# Substitutions in a helical minibinder against a secreted protein

The starting design was a three-helix minibinder of 63 residues that rested its first and third helices against a largely helical surface of the target, a secreted protein.

Target sequence: MQQTEFPFILPQGYLDSEGNTHREGIMRLSTAYDEIAPIRDPRVQKNPGYLVIILLARTIVQLGTLDQINTKIIEGLFSGDLVYLQDFYQRINQNGHSRLRVACPHCDGEFEVETIPVGE

Starting design: SRAEELALLRAFLKFMLFALKRIYAATGKEDTKRAIEEISRALERREYYEGYRAFERYLRARA

Predicted complex (target, then binder):
């Protein structure tokens, strides 16, 4: 069975209101719907950067012992953790890496969908 | 600092480009493809503010 949830460890960790630091989490694979639905959110329309916040809140299913992951939690992350999660999101959702392999010399006959090269 | 700001903007654009490519694969919308091309070009040329403006235009067209 294909793995659909991936564990991560935040570089700094989320500091909650009680002073606890939450570093260990789990992110699920996203779907196209996860990425399409938020585009019309008024918060995204007002601030394009908020799309990142919404996508991470939708796909992080566990962070430490927090009861629920919402956009307020994601807004409270240190910037280094946010950048880390943006990269992690991209890495686990590279299940379409066949498109990257299609760009290599041994792949032919398929149309390439332009993708961001994955930093390795 | 300016270096940190540019790094965050670059990370944001890479993330957005990844998301837009998945949206395009699902919808086939030409305006999405055009945004992908503009942002890809901006990243390649390290014109990060121009890339950000391209994404803003894409969002406004869908408001």
């Amino acid at each position: 069975m294909q793995q659909t949830e991936f564990p991560f460890i935040l570089p700094q960790g989320y500091l909650d209101s009680e002073g606890n630091t939450h570093r260990e989490g789990i992110m699920r694979l996203s779907t196209a719907y996860d990425e399409i639905a938020p585009i019309r959110d008024p918060r995204v329309q007002k601030n394009p950067g908020y799309l990142v916040i919404i996508l991470l809140a939708r796909t992080i299913v566990q962070l430490g012992t927090l009861d629920q992951i919402n956009t307020k939690i994601i807004e409270g992350l240190f910037s280094g953790d946010l950048v880390y999660l943006q990269d992690f999101y991209q890495r686990i959702n590279q299940n379409g890496h066949s498109r990257l392999r299609v760009a290599c010399p041994h792949c032919d006959g398929e149309f390439e969908v332009e993708t961001i090269p994955v930093g390795e | 600092s300016r270096a940190e700001e540019l790094a965050l903007l670059r990370a944001f654009l890479k993330f957005m480009l990844f998301a837009l490519k998945r949206i395009y694969a699902a919808t086939g919308k030409e305006d999405t493809k055009r945004a992908i091309e503009e942002i890809s070009r901006a990243l390649e040329r390290r014109e990060y503010y121009e890339g950000y403006r391209a994404f803003e235009r894409y969002l406004r067209a869908r408001a």

Along binder helix 1, F12, F15 and M16 covered a nonpolar patch around target P48, L51, V52 and L55, while F18 lay against target Y89, Q90, N93 and Q94. Binder A19, R22 and I23 gathered around target E35, with R22 forming a salt bridge. From helix 3, Y52, F55, E56 and L59 met target P48, and R62 reached target I39.

All structures described here, and every gain, loss or lack of change, were computed rather than measured. Each variant was built from and compared with the baseline, the best design up to that point.

## 1. A63Q

A63Q left predicted affinity essentially unchanged. At the binder's C-terminus, alanine had only grazed target Q45. Glutamine made fuller contact with it, and binder I23 also reached target I39, but there was no net benefit and the starting design remained the baseline.

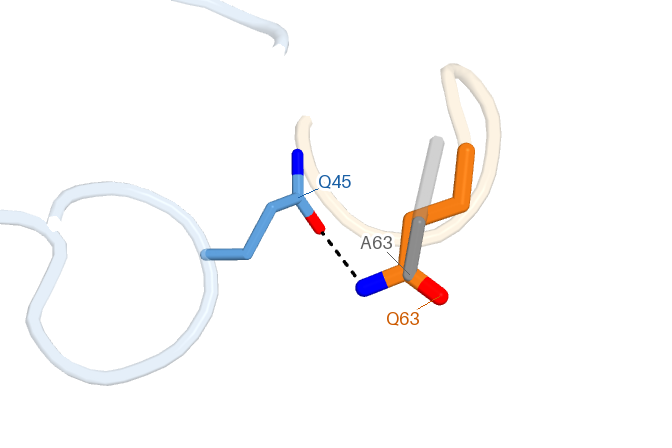
A63Q beside target Q45, with the old side chain in gray, the new one in orange and the target in blue. Here and below, any dashes link polar atoms that lie close in one sampled model; a bond that most other predictions lack is treated as absent in the text.

## 2. A63L

The A63L variant scored below the baseline. Alanine had brushed target Q45, whereas the leucine variant could not be placed reliably on the target, so contacts could not explain the loss. Alanine was retained.

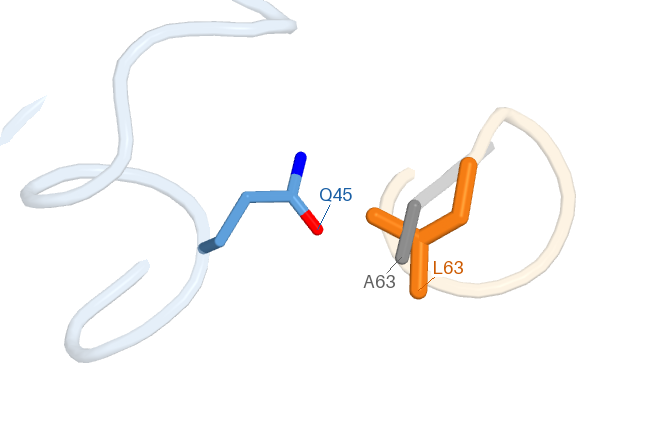
A63L shown with target Q45.

## 3. F55R

F55R was predicted to weaken binding. The helix 3 phenylalanine had rested on target P48 and L51, and with arginine the binding arrangement became uncertain. A flexible, charged side chain was probably a poor replacement for an aromatic ring against these nonpolar residues, and F55 was kept.

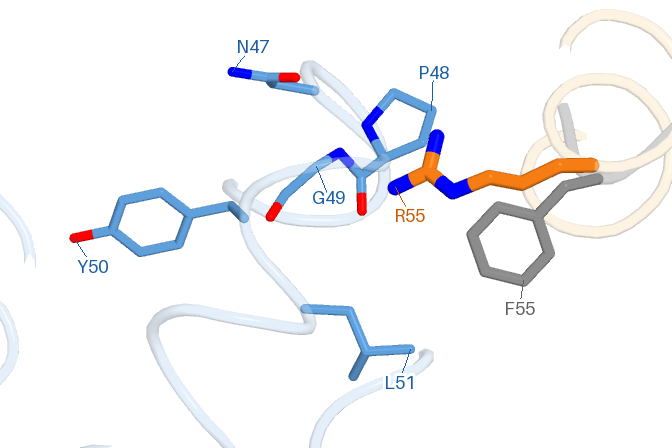
F55R overlaid on the earlier design's pose, with target N47, P48, G49, Y50 and L51.

## 4. E37Q

With E37Q, the design scored about level with the baseline. Neither glutamate nor its neutral amide counterpart made a persistent target contact from this helix 2 position, which suggested that the charge mattered little. The substitution was not adopted.

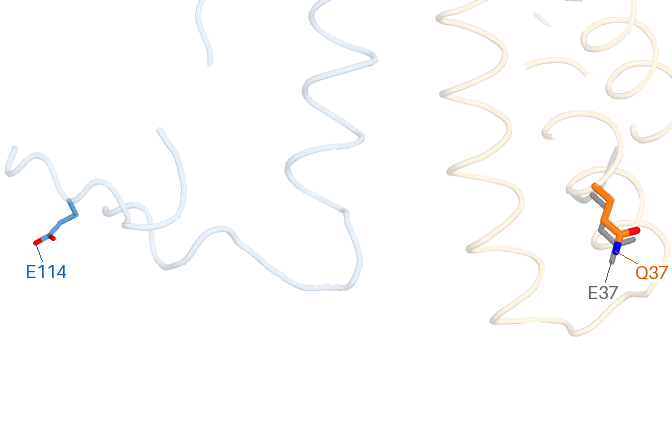
E37Q shown with target E114.

## 5. L59E

Predicted affinity decreased sharply with L59E. Leucine on helix 3 had nestled among target I39, V44 and P48, with a backbone hydrogen bond to target Q45. The variant gave no dependable model of the complex and was discarded. The likely cost was placing a carboxylate, which favors water, in a nonpolar site.

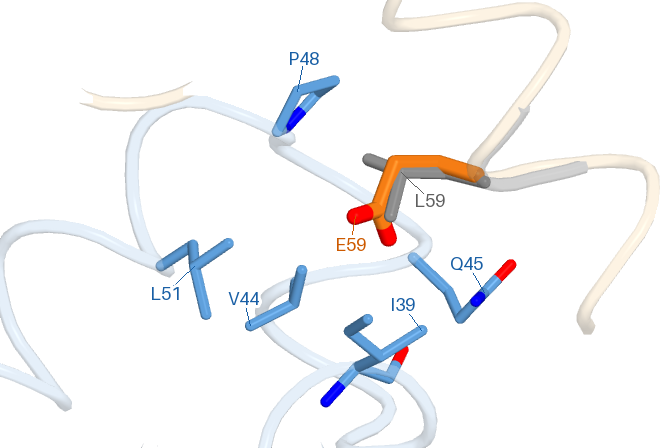
L59E overlaid on the earlier design's pose, with target I39, V44, Q45, P48 and L51.

## 6. L17S

L17S had no appreciable effect on predicted binding. Although it lay on helix 1, position 17 did not consistently engage the target as either leucine or serine, which may explain its tolerance of a small polar residue. The baseline was unchanged.

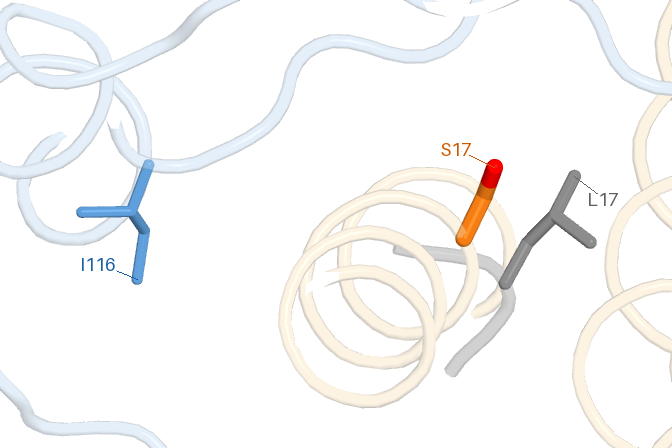
L17S shown with target I116.

## 7. Y49R

The Y49R variant scored much like the baseline and was not kept. Neither tyrosine nor arginine held a target contact at this helix 3 position. The contrast with F55R suggested that the cost of exchanging a ring for a charge depended on whether the ring faced the target.

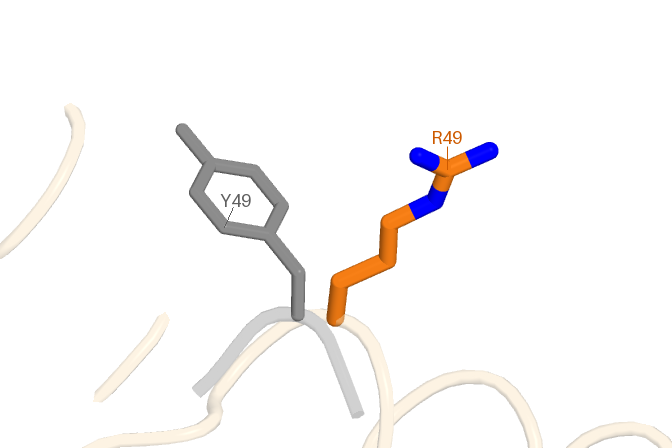
Y49R, with no target residue near enough to be drawn.

## 8. A19V

A19V was predicted to strengthen binding substantially. Alanine on helix 1 had touched target E35, and valine kept that contact while extending to target L55. Its added methyl groups probably filled space beside the nonpolar patch that alanine had left empty. This variant became the baseline.

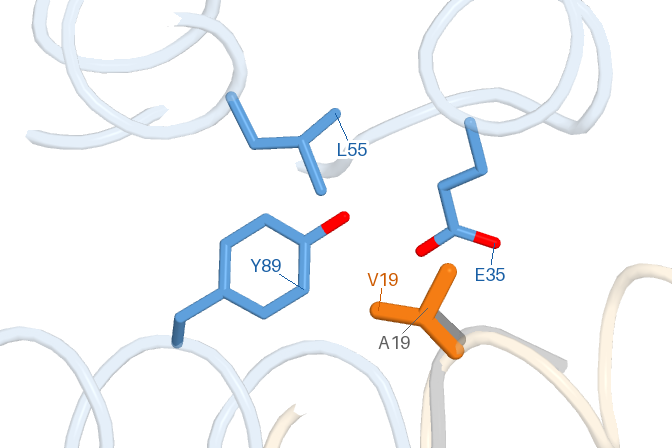
A19V among target E35, L55 and Y89.

## 9. A25S

Predicted affinity held steady with A25S. This helix 1 alanine had no lasting contact with the target, and the hydroxyl of serine found no regular partner there. The substitution was not carried forward.

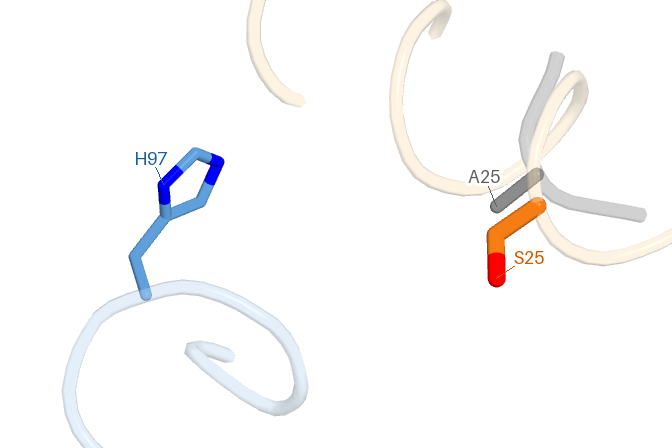
A25S shown with target H97.

## 10. A11V

The A11V variant scored above the baseline. Alanine on helix 1 had met target V83, while valine lay against both V83 and Q86 of the target. As at position 19, a modestly larger nonpolar side chain appeared to improve the fit. A11V joined A19V in the baseline.

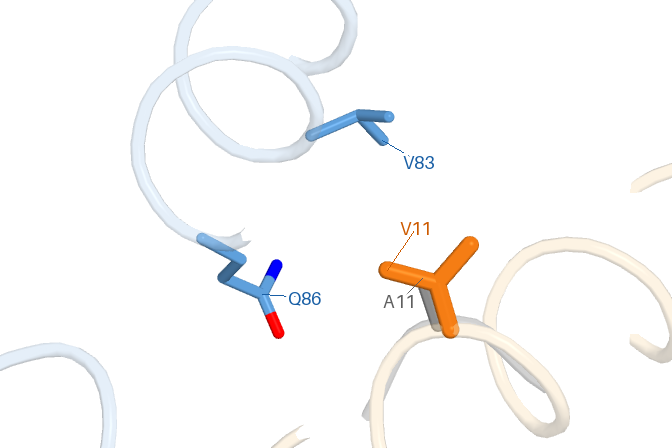
A11V against target V83 and Q86.

## 11. F12T, F15L and R22P

Together, F12T, F15L and R22P were expected to hurt binding severely. All lay on helix 1. Binder F12 had covered target P48, G49 and V52, of which threonine retained only V52, whereas leucine at position 15 kept the phenylalanine's partners. Binder R22 had formed a salt bridge with target E35 and hydrogen bonds with target S30 and the backbone of N93. Proline lost these and touched target H97 instead.

The binder also shifted. Its M16 moved from target L51 to P48, its K21 met target F111, and its V19 and I23 parted from target L55 and E35, respectively. Lost polar bonds, reduced aromatic packing and proline's tendency to disrupt helices were all plausible causes, but none was isolated. The set was discarded.

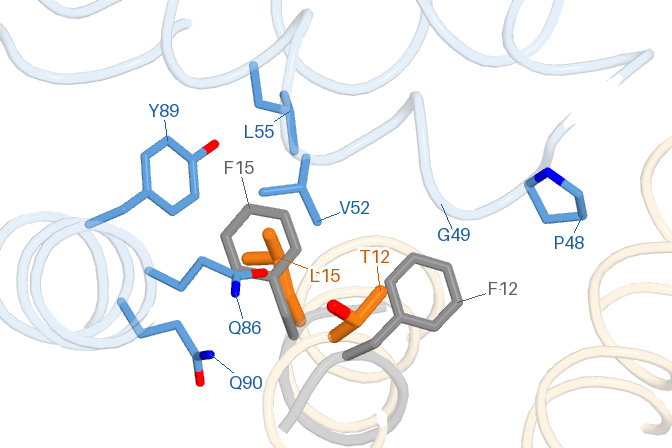
F15L and F12T with target P48, G49, V52, L55, Q86, Y89 and Q90.

## 12. E4R, M16V and R62N

With E4R, M16V and R62N combined, predicted affinity increased. Early in helix 1, arginine formed a hydrogen bond to target S79 where glutamate had lacked a stable partner. Valine at position 16 only skimmed target L51, against which methionine had packed. On helix 3, R62 had contacted target I39 and made a backbone hydrogen bond to target R40, while asparagine lightly touched these and target Q45.

Elsewhere, binder Y58 reached target I39, and binder F15 gained target L51 while losing Q90. The improvement could not be assigned to any one substitution, and all three entered the baseline.

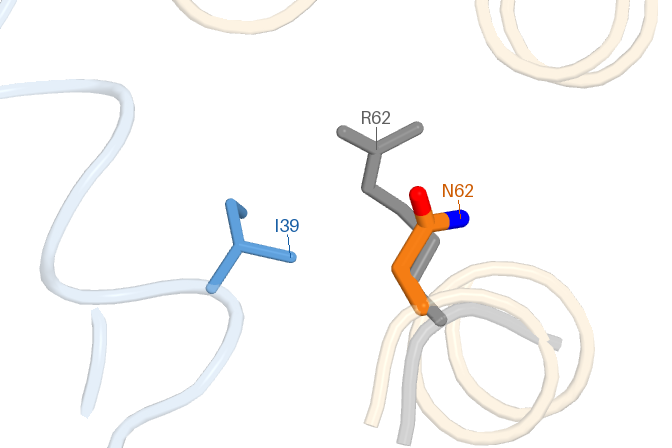
R62N shown with target I39.

## 13. R4F, F15Q and A63Q

The variant carrying R4F, F15Q and A63Q scored below the baseline and was set aside. Phenylalanine at position 4 gave up the hydrogen bond to target S79. Binder F15 had spanned target L51, V52, L55, Q86 and Y89, but glutamine met only target Y89 and Q90, hydrogen bonding to the latter. Binder V19 also lost target L55, while Q63 settled against target Q45.

Because A63Q had been neutral on an earlier baseline, withdrawal from the nonpolar patch was a reasonable explanation, although F15Q was not tested alone.

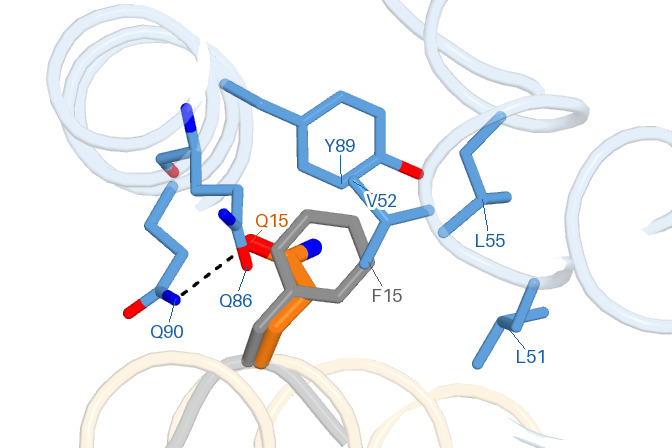
F15Q with target L51, V52, L55, Q86, Y89 and Q90.

## 14. R4M

R4M made little difference to predicted affinity, and arginine was retained. Methionine lost the hydrogen bond to target S79 and made no steady contact in its place. That bond therefore seemed dispensable, and was unlikely by itself to explain the gain in variant 12 or the loss in variant 13.

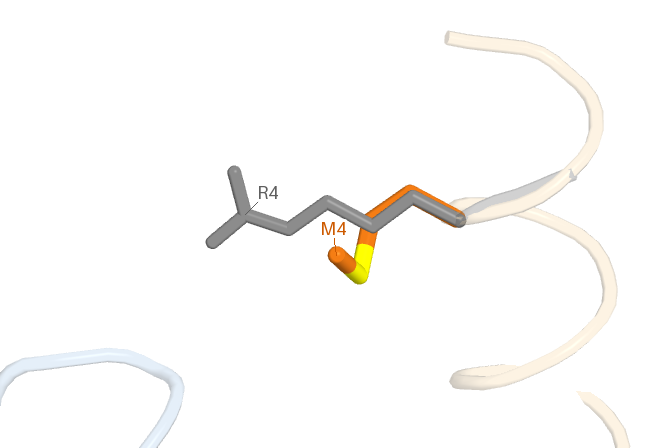
R4M with the old binder overlaid on the new pose and no target residue close enough to draw.

## 15. L8M

L8M was expected neither to help nor to hurt. Leucine on helix 1 had made marginal contact with target V83, and the longer methionine lay more fully against it. The closer packing brought no evident advantage, so leucine stayed.

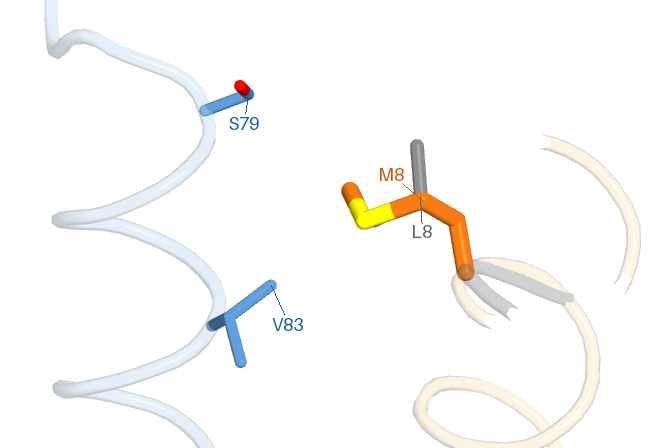
L8M near target S79 and V83.

## 16. L17F, Y52L and R60K

The combination of L17F, Y52L and R60K scored on a par with the baseline and was not adopted. Position 17 again had no regular target partner. On helix 3, leucine preserved the tyrosine's contact with target P48, lysine grazed target Q45 as arginine had, and binder E56 regained contact with target P48. An aromatic ring thus appeared unnecessary at position 52.

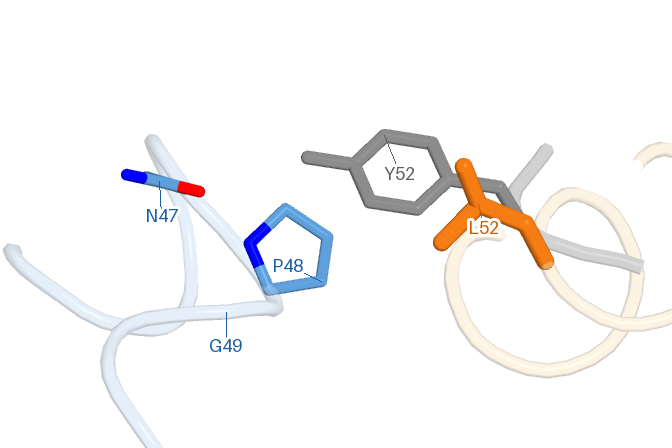
Y52L beside target N47, P48 and G49.

## 17. A63T

Predicted binding was about the same after A63T. Like alanine, the terminal threonine only brushed target R40 and Q45, although binder N62 now leaned on target I39. The baseline kept alanine.

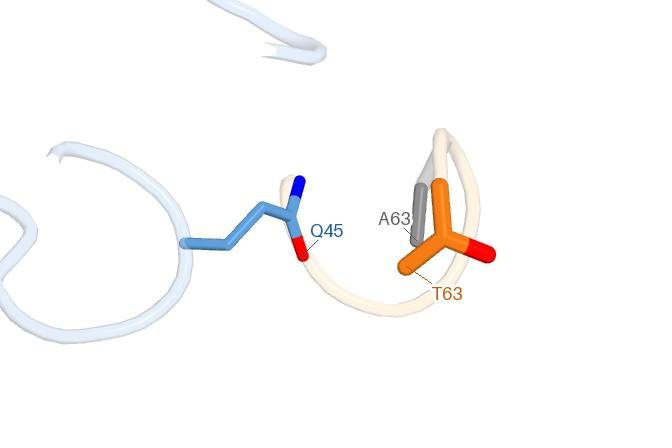
A63T near target Q45, with the old binder overlaid on the new pose.

## 18. Y58L

Y58L produced no clear change in predicted affinity. Leucine on helix 3 lost the tyrosine's contact with target I39, while binder N62 took up contact with that residue and binder T27 met target I36. These additions may have offset the loss. The substitution was not carried forward.

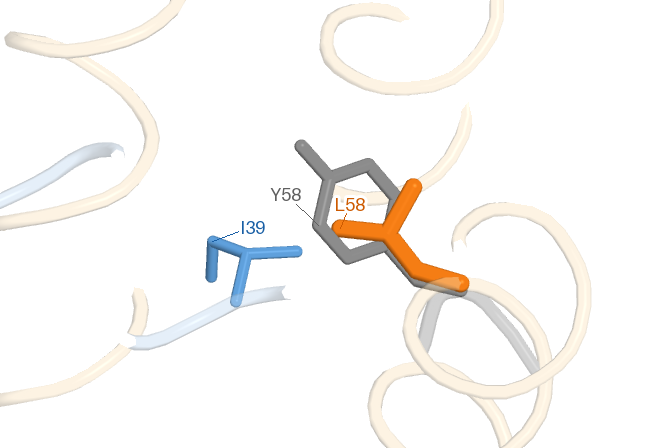
Y58L shown with target I39.

## Final design

The best design was variant 12, which carried E4R, A11V, M16V, A19V and R62N. It scored far above the starting design, and its interface was modelled with confidence.

Final sequence: SRARELALLRVFLKFVLFVLKRIYAATGKEDTKRAIEEISRALERREYYEGYRAFERYLRANA

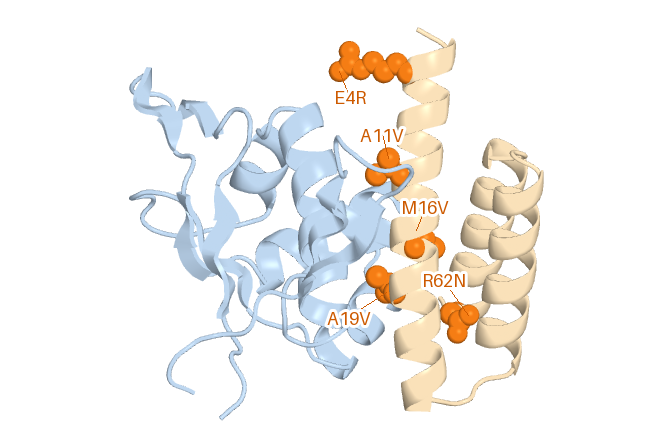
The final complex, with the target in pale blue, the binder in pale orange and side chains that differ from the start as orange spheres.

## What the target wanted from a binder

The predictions favored a well-filled nonpolar face on binder helix 1. Valine was preferred to alanine at position 19, beside target E35 and L55, and to a lesser degree at position 11, beside target V83 and Q86. The best design retained F12 and F15 over the patch around target V52, F18 against target Y89, and R22 bonded to target S30, E35 and N93. Support for these four binder residues came from contacts or combined substitutions rather than individual tests.

On helix 3, the predictions favored hydrophobic side chains at positions 55 and 59, facing the surface formed by target I39, V44, P48 and L51. Binder positions 17, 25, 37 and 49 tolerated the changes tried, and extra contact from positions 8 or 63 offered little. The predictions argued against arginine at 55, glutamate at 59 and leucine at 63 and, less directly, against polar replacements for F12 or F15 and proline in place of R22.